# Fitting an antibody to a HicA toxin

A proline, followed by a glycine and an arginine, marks a surface loop of our target, a HicA family addiction module toxin from an Actinomycetes bacterium. This loop and the nearby helices form the site for an antibody Fv.

Target sequence: MVDPRFPSMKAKQLRRVIDRLGYVRARKGSGSHQTLKAPGRPTIVWAHHDGATLAPGLVHAVLCKQIGLDVEEALALLSKKGR

Starting design: VH: DVQLQESGPSLVKPSQTLSLTCSVTGDSVTSNFWSWIRKFPGNRLEYMGFVNPSGNAEYNPSLKSRISITRDTSKNQYYLDLNSVTTEDTATYYCANNPLRYWGQGTLVTVSA VL: DIVLTQSPATLSVTPGNSVSLSCRASQSSTSLPHWYQQKSHESPRLLIKYTFMRNSGIPSRFSGSGSGTDFTLSINSVETEDFGMYFCQQNGPLTMTFGGGTKLEIK

Predicted complex (target, then binder):
């Protein structure tokens, strides 16, 4: 269920939030897919170009379902202060 | 409601293996990432490594091949083994979940001849 | 790897006054640091996540700010239960790292 407070956003904006969680590219590779790792967090695969617009449901799924943030934590990181 | 408790010897001789257990209640060791951290005399904290929900571990490079973090899902426990200890490994050892929100009480391990 | 330098090492304050604790990273990182409190004979307590986000149950007198390499923990109107050690922590490229700590003590 998508919390209605989740916004759509450009992939570049969501990527900055992911980076602020401590994710780094796991190894230098070719192609459009990047493996991102952070100590103590699930590995994720990032395949979005910076200009892609991500729907609210995808933003929620990445932060809360894949990465496992609670909703309030995710929303705080998405705010202007967290960006 | 997550609780962690460290257990193991308080005294270990140099060159031996330091082995500690973290017992977890209120959550499953298969449901999170579980860490070991130590605090040296003089209040310096060092992150040692973690074990993930699939049972794979990653370690602080400074500990290289000396460290092993494993788990036992049937006992809901995870473990630290630190090989070839020296007096410089004397510290208070903590287990914690990620992102380091719940910590055990800590156990002091002294490495002394 | 990232070295976190905390200053001052010791900060003496009269209860009721406000203080700021500094954490400086040796290089810029995109990850946002966290702050922990540790009182004598206790485990570390997570105070602030991601530079600015108070952990559940943390009083509003605690706040965090900063960016780049310079980060600050502020405590408005320090209370007697606030005395103890404060550590910052950041994910580096190789591992999580902690600052050396600031001891907050009664003046």
């Amino acid at each position: 269920m998508v919390d209605p407070r989740f916004p759509s956003m450009k992939a570049k904006q969501l990527r900055r939030v992911i980076d602020r969680l401590g994710y780094v590219r796991a190894r230098k590779g070719s192609g459009s897919h990047q493996t991102l790792k952070a100590p103590g967090r699930p590995t994720i695969v990032w395949a979005h170009h910076d200009g892609a617009t991500l729907a609210p449901g995808l933003v929620h799924a990445v932060l809360c379902k894949q990465i496992g943030l609670d909703v309030e934590e995710a929303l705080a990181l998405l705010s202007k202060k967290g960006r | 409601d997550v609780q962690l408790q460290e257990s193991g010897p308080s005294l270990v001789k140099p060159s031996q293996t330091l082995s500690l257990t973290c017992s977890v209640t209120g959550d499953s060791v298969t449901s999170n990432f579980w860490s070991w951290i130590r605090k040296f005399p003089g209040n310096r904290l060092e992150y040692m490594g973690f074990v993930n929900p699939s049972g794979n571990a990653e370690y602080n490079p400074s500990l290289k091949s000396r460290i092993s973090i494993t788990r036992d899902t049937s006992k809901n426990q995870y473990y630290l083994d630190l090989n070839s200890v020296t007096t410089e490994d004397t510290a208070t050892y903590y287990c914690a979940n990620n992102p380091l929100r719940y910590w055990g009480q800590g156990t002091l391990v002294t490495v002394s001849a | 790897d990232i070295v976190l330098t905390q200053s001052p090492a010791t900060l003496s304050v009269t209860p009721g006054n406000s203080v700021s604790l500094s954490c400086r990273a040796s290089q810029s990182s995109t990850s946002l640091p966290h702050w922990y409190q540790q009182k004598s004979h206790e485990s570390p307590r997570l105070l602030i996540k991601y530079t600015f986000m108070r952990n559940s149950g943390i009083p509003s007198r605690f706040s965090g700010s900063g960016s780049g390499t310079d980060f600050t923990l502020s405590i408005n109107s320090v209370e007697t239960e606030d005395f103890g050690m404060y550590f910052c922590q950041q994910n580096g490229p190789l591992t999580m790292t902690f600052g050396g700590g600031t001891k907050l003590e009664i003046k």

Every structure and binding outcome here is a model's prediction, and none comes from an assay. Numbering is sequential along each chain. Binder residues are marked VH or VL, and unmarked residues belong to the target.

At the start, VH F33 and VH F50 cover the target loop from P39 to P42. VL T30 and VL L32 hydrogen-bond to the backbone of D19 and R20, respectively, while VL Y50 and VL M53 lie against the helix carrying E73 and L77. Each candidate is made from the working design, the best so far, and compared with it.

## VL beside the target helices

Problem: What follows from S to A at VL position 31?

Solution: The mutation is computed to be favorable and enters the working design. Both residues only graze D19, R20 and G22, so local contacts do not explain the gain. Elsewhere, VH R101 gains a salt bridge with D70 and VL F52 leaves K81.

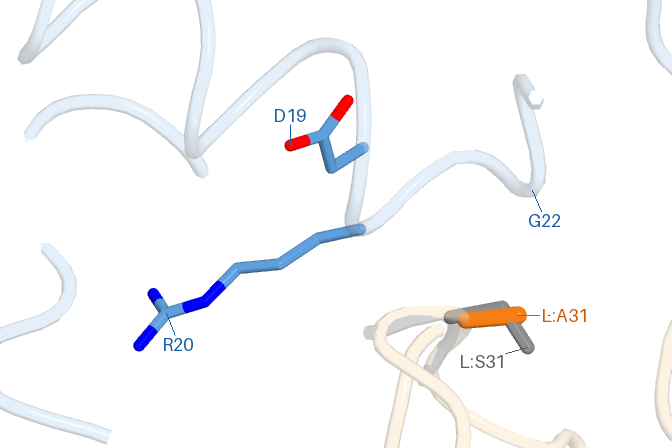
S to A at VL position 31, with the old side chain gray, the new one orange, and target D19, R20 and G22 blue. Dashes in these pictures mark polar contacts in a single prediction; the description keeps to bonds found in a majority of the models.

Problem: How does M to E at VL position 53 fare with N to H at VL position 91?

Solution: This pair is computed to be strongly unfavorable. VL M53 had rested on E73, A76 and L77, and VL N91 had hydrogen-bonded to the L21 backbone, but the candidate cannot be placed reliably. Repulsion from E73 or crowding by histidine is possible.

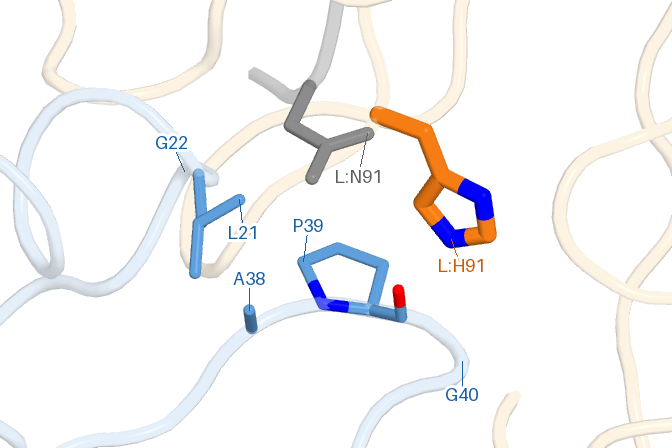
N to H at VL position 91, overlaid on the earlier pose near target L21, G22 and P39.

Problem: What about A to T at VL position 31?

Solution: Threonine is computed to be strongly unfavorable. Alanine's light contact with D19, R20 and G22 gives way to an uncertain binding pose. Perhaps a branched side chain fits poorly here.

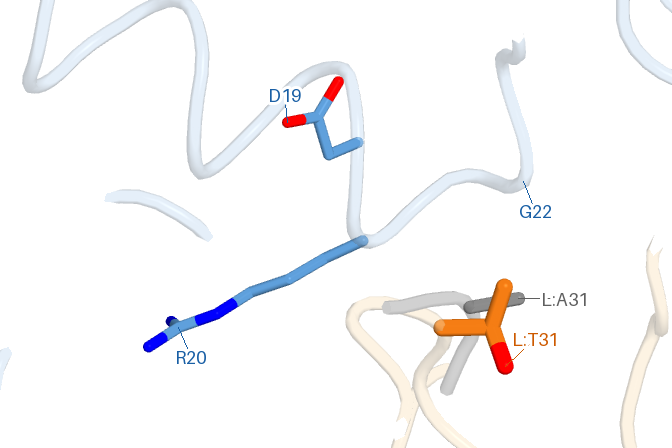
A to T at VL position 31, beside target D19, R20 and G22.

## The proline loop and its flanks

Problem: What happens with F to Y at VH position 33 and E to D at VH position 58?

Solution: Together they are computed to be unfavorable. Tyrosine keeps the packing on G40, R41 and P42 and adds a hydrogen bond to the R41 backbone. The shorter aspartate, however, loses the salt bridge with K37, which may outweigh that addition.

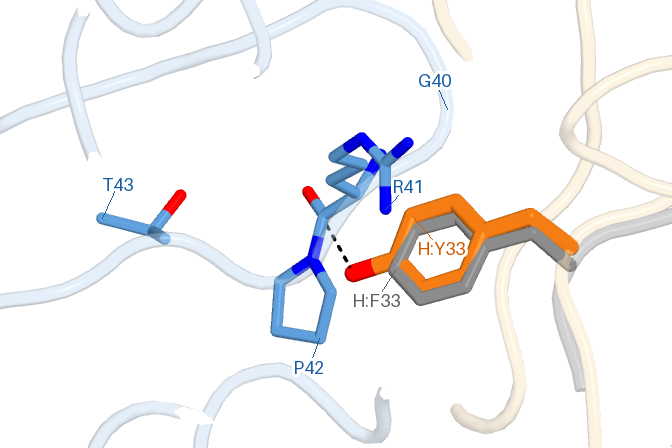
F to Y at VH position 33, beside target G40, R41 and P42.

Problem: Where do N to D at VH position 52 and P to G at VL position 93 lead?

Solution: The candidate is computed to be favorable and becomes the working design. VH position 52 makes no lasting target contact either way. Unlike the proline, VL G93 brushes G22, V24 and P39, and its neighbor VL L94 now meets K37. Glycine may let the binder loop settle, though neither mutation is tested alone.

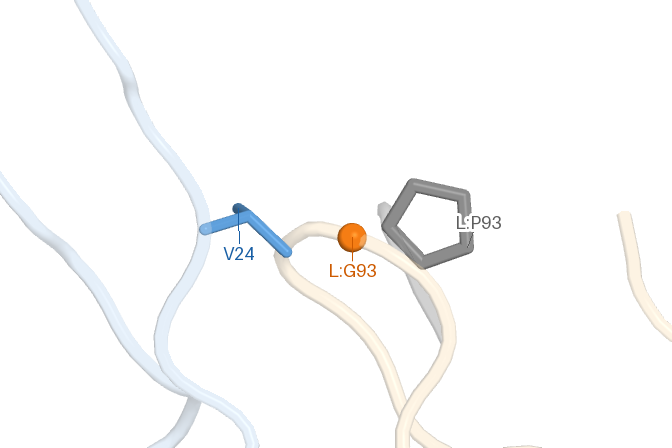
P to G at VL position 93, near target V24.

Problem: How do A to I at VL position 31 and L to I at VL position 94 compare with that design?

Solution: They are computed to be strongly unfavorable. VL I31 presses on G22, which alanine only skimmed, and VL I94 trades packing on K37 for a faint touch of P39. VL T30 loses its hydrogen bond to D19 and VL N91 leaves P39, suggesting that the new shapes disturb their neighbors.

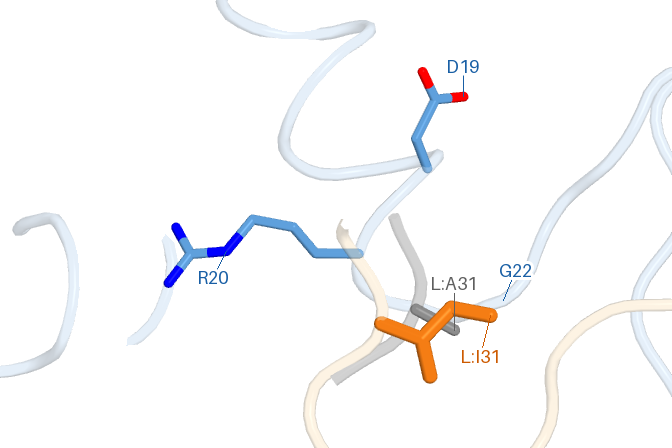
A to I at VL position 31, beside target D19, R20 and G22.

Problem: What comes of F to E at VL position 52 with M to A at VL position 96?

Solution: The result is computed to be unfavorable. Glutamate forms a salt bridge with K81 but gives up the ring's packing across A76, L77, K81 and G82. Alanine hardly reaches P39, where methionine had rested, although VH Y47 gains contact there. Lost nonpolar contact at either position could be responsible.

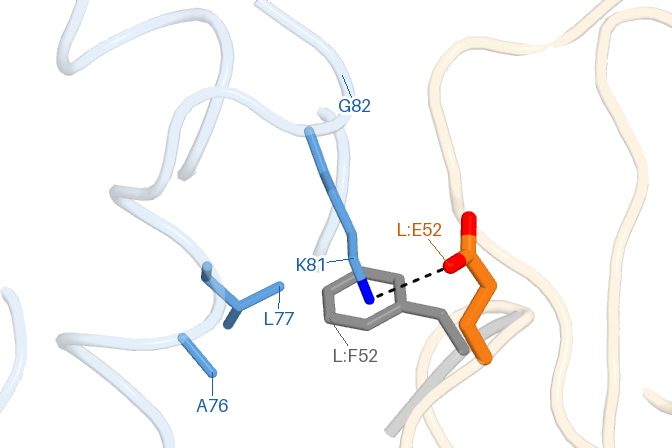
F to E at VL position 52, with target A76, L77, K81 and G82.

Problem: What if F to Y is made at both VH position 33 and VL position 52?

Solution: Adding the two hydroxyls is computed to be unfavorable. VH Y33 still covers G40, R41 and P42, but VL Y52 loses its hold on A76, L77, K81 and G82, and VL L94 leaves K37. The patch under VL position 52 may prefer a nonpolar ring.

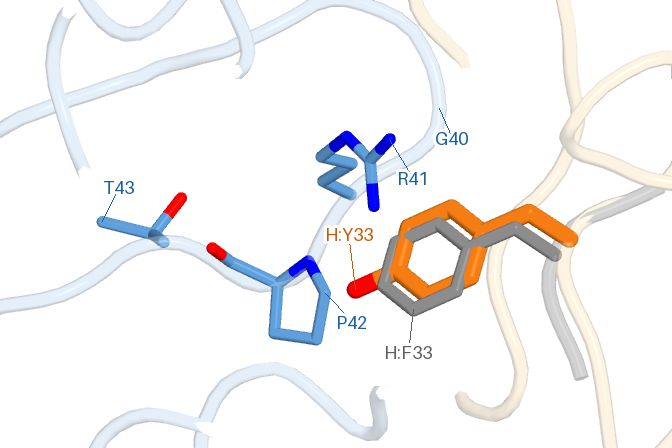
F to Y at VH position 33, with target G40 through T43.

Problem: What do N to A at VL position 91 and G to H at VL position 92 bring?

Solution: This combination is computed to be favorable, and both mutations are carried forward. Alanine packs on P39 as asparagine did, while VL position 92 has no stable target contact before or after. VH P99 now meets G40 and R41, VH N98 leaves G40, and VL L94 reaches A38, so the effect may be indirect.

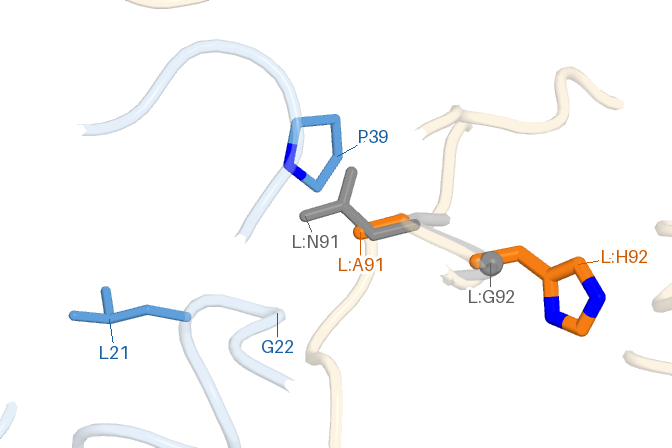
N to A at VL position 91 and G to H at VL position 92, near target L21, G22 and P39.

## Around the target's R20 and R41

Problem: How does the site receive L to R at VL position 32 with G to A at VL position 93?

Solution: The pair is computed to be strongly unfavorable. Arginine keeps leucine's backbone hydrogen bond and packing with R20 and adds bonds to the backbone of G82 and R83, but it puts positive charge beside R20. VL A93 loses glycine's light contacts, and the pose shifts. Repulsion or reduced loop flexibility could contribute.

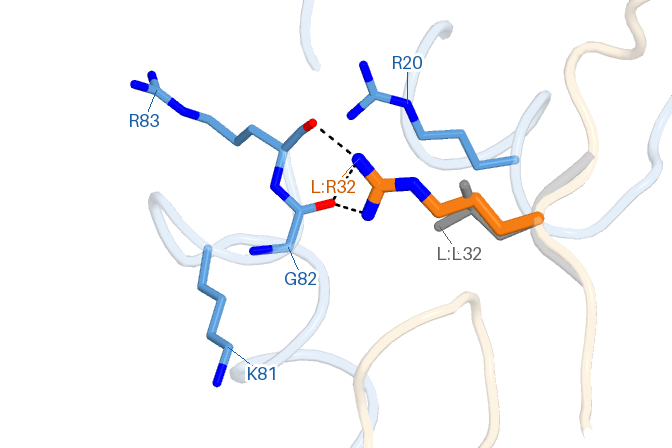
L to R at VL position 32, with target R20, G82 and R83.

Problem: And P to R at VH position 99, with L to Y at VL position 94?

Solution: These are computed to be roughly neutral, so the working design stands. Arginine exchanges packing on G40 and R41 for a salt bridge with E73 and a hydrogen bond to the G68 backbone, gains perhaps offset by the like charge of R41. Tyrosine keeps K37 and swaps A38 for V24.

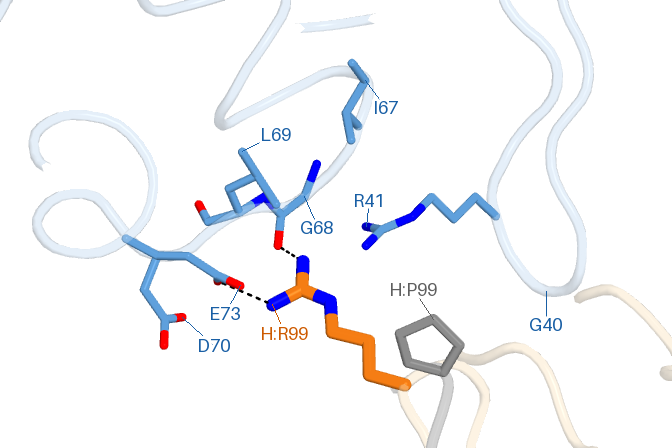
P to R at VH position 99, with target R41, G68 and E73.

Problem: What is the effect of T to Q at VL position 30 and Y to D at VL position 50?

Solution: It is computed to be strongly unfavorable. Glutamine touches D19 but loses the hydrogen bond to its backbone. Aspartate forms a salt bridge with R41, whereas tyrosine had packed against L21, E73 and L77 and hydrogen-bonded to R41 and E73. A charge pair probably cannot replace so versatile a ring.

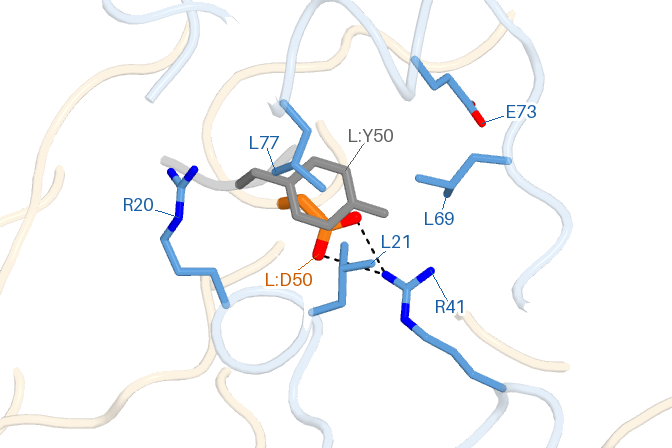
Y to D at VL position 50, among target L21, R41, E73 and L77.

Problem: How about T to P at VL position 30 with A to L at VL position 31?

Solution: This candidate is computed to be unfavorable. Proline lies against D19 and R20 but cannot donate threonine's hydrogen bond. Leucine bears on G22 more than alanine did, and VL L32 loses its backbone bond to R20. Extra packing seems a poor exchange for these bonds.

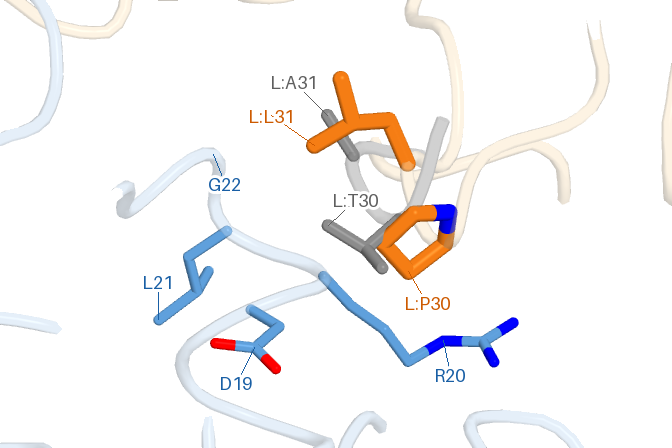
T to P at VL position 30 and A to L at VL position 31, with target D19 through G22.

Problem: What does A to W at VL position 31 do alone?

Solution: Tryptophan is computed to be strongly unfavorable. It turns a glancing contact with G22 into packing, while across the interface VH P99 leaves G40 and R41 and VH R101 leaves D70. Its bulk may change how the Fv sits.

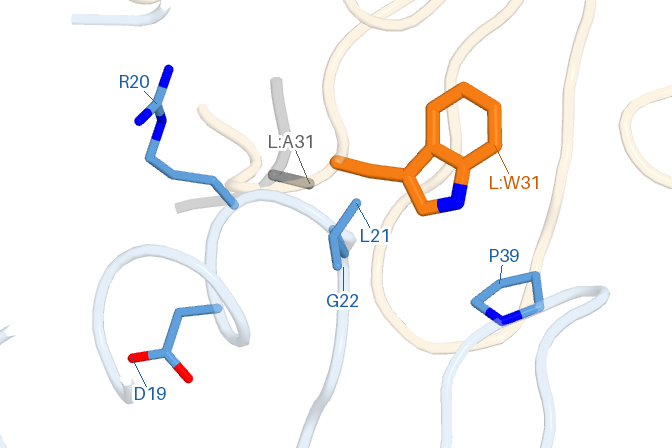
A to W at VL position 31, near target D19, R20, G22 and P39.

Problem: What results from F to K at VH position 33 and L to D at VL position 32?

Solution: Introducing these charges is computed to be unfavorable. Lysine retains the contacts with G40, R41 and P42, and aspartate those with R20, without gaining a salt bridge. Packing is lost between VH F50 and P39, VH P99 and G40, and VL L94 and A38. Partly burying unpaired charges may be costly.

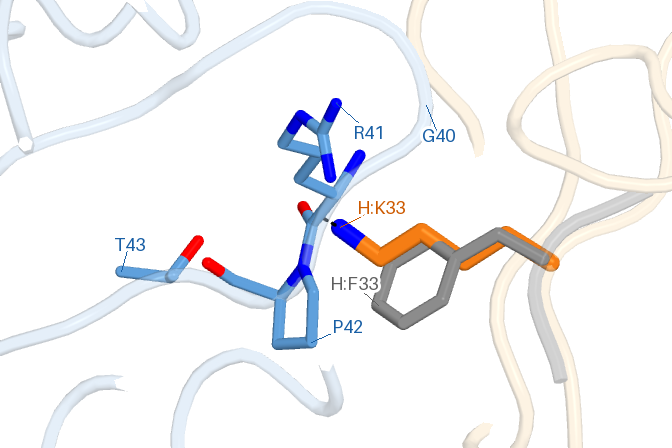
F to K at VH position 33, beside target G40, R41 and P42.

## From the target's P39 to its E73 helix

Problem: What if A to N at VL position 91 restores the original residue?

Solution: The reversal is computed to be about neutral, and alanine stays. Asparagine keeps P39 and adds G22, while VH N98 takes over G40 from VH P99 and VH R101 loses D70. These arrangements appear interchangeable, which points to VL H92 as the source of the earlier gain, though its contacts do not explain why.

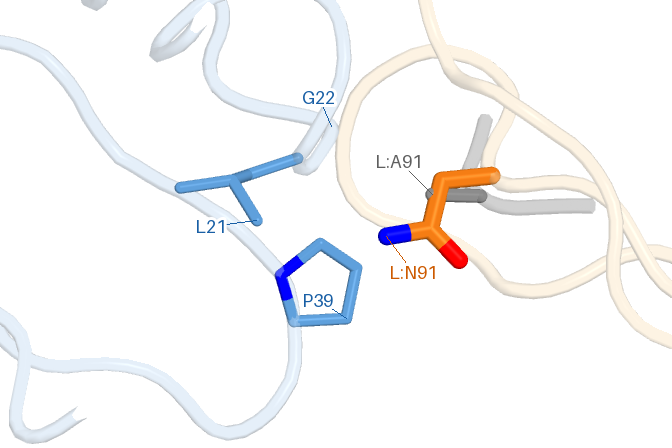
A to N at VL position 91, near target L21, G22 and P39.

Problem: How do Y to N at VL position 50 and T to F at VL position 95 turn out?

Solution: Jointly they are computed to be strongly unfavorable. Asparagine keeps a hydrogen bond to E73 and contact with L77, but loses the bond to R41 and the packing on L21 and E73. VL position 95 only grazes P39 either way, making the missing tyrosine the likelier cause.

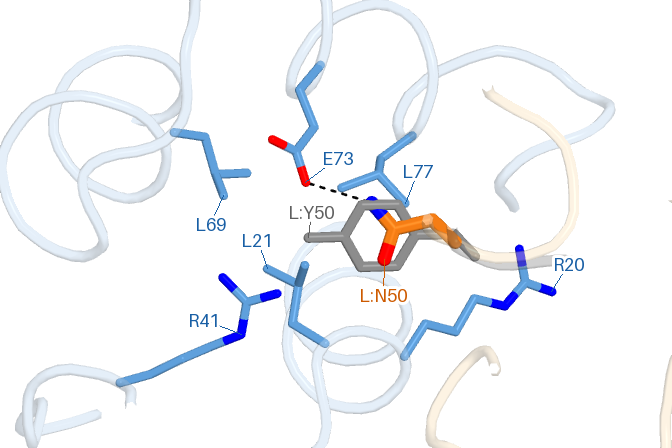
Y to N at VL position 50, among target L21, R41, E73 and L77.

Problem: What follows from F to W at VH position 50 and Y to R at VL position 50?

Solution: The exchange is computed to be strongly unfavorable. Tryptophan holds P39 but loses G40. Arginine still lies on L21 and L77 and forms a salt bridge with E73, yet it sets a positive charge near R41, where tyrosine had offered a hydrogen bond. That repulsion may outweigh the bridge.

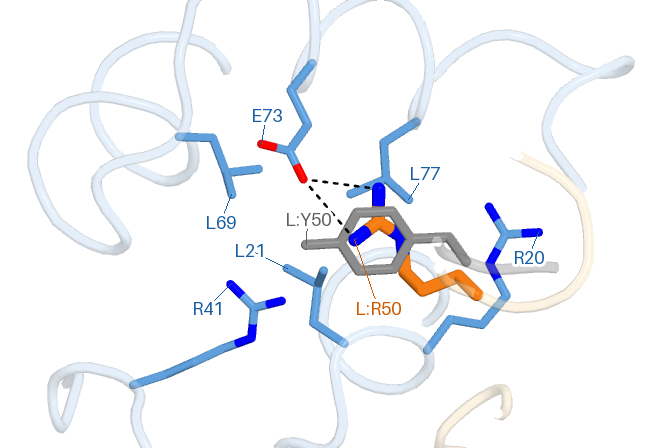
Y to R at VL position 50, among target L21, R41, E73 and L77.

## The whole interface

The best design combines N to D at VH position 52 with four VL mutations: S to A at position 31, N to A at position 91, G to H at position 92, and P to G at position 93. It is computed to be far more favorable than the start, and its interface is predicted with confidence.

Final design: VH: DVQLQESGPSLVKPSQTLSLTCSVTGDSVTSNFWSWIRKFPGNRLEYMGFVDPSGNAEYNPSLKSRISITRDTSKNQYYLDLNSVTTEDTATYYCANNPLRYWGQGTLVTVSA VL: DIVLTQSPATLSVTPGNSVSLSCRASQSSTALPHWYQQKSHESPRLLIKYTFMRNSGIPSRFSGSGSGTDFTLSINSVETEDFGMYFCQQAHGLTMTFGGGTKLEIK

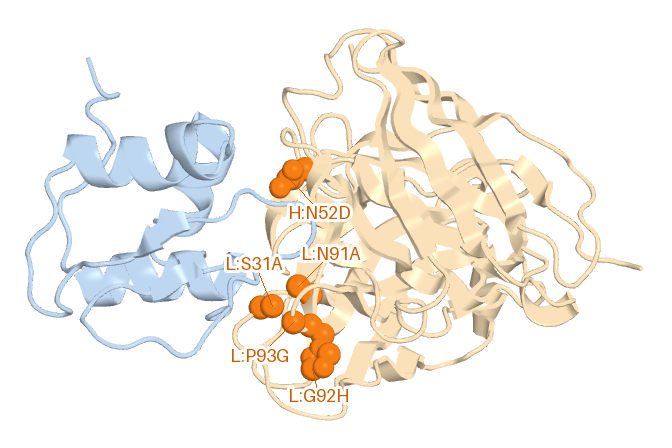
The final complex, with the target pale blue, the binder pale orange, and side chains that differ from the start as orange spheres.

What does this target want from a binder? The predictions favor nonpolar cover for its proline loop, supplied by VH F33, VH F50, VL L94 and VL M96. Along the E73 helix and beyond, they favor VL Y50, which both packs and hydrogen-bonds, flanked by the salt bridge from VL K49 and the nonpolar VL F52 and VL M53. At D19 and R20, they favor the hydrogen bonds from VL T30 and VL L32, with a small alanine between them. VL H92 and VL G93 may help through loop shape, while VL position 91 accepts alanine or asparagine.

The clearest thing to avoid is a branched or bulky residue at VL position 31. Less certainly, because these mutations come in pairs, the predictions also disfavor replacing VL Y50, adding polarity at VH position 33 or VL position 52, and placing either charge at VL position 32.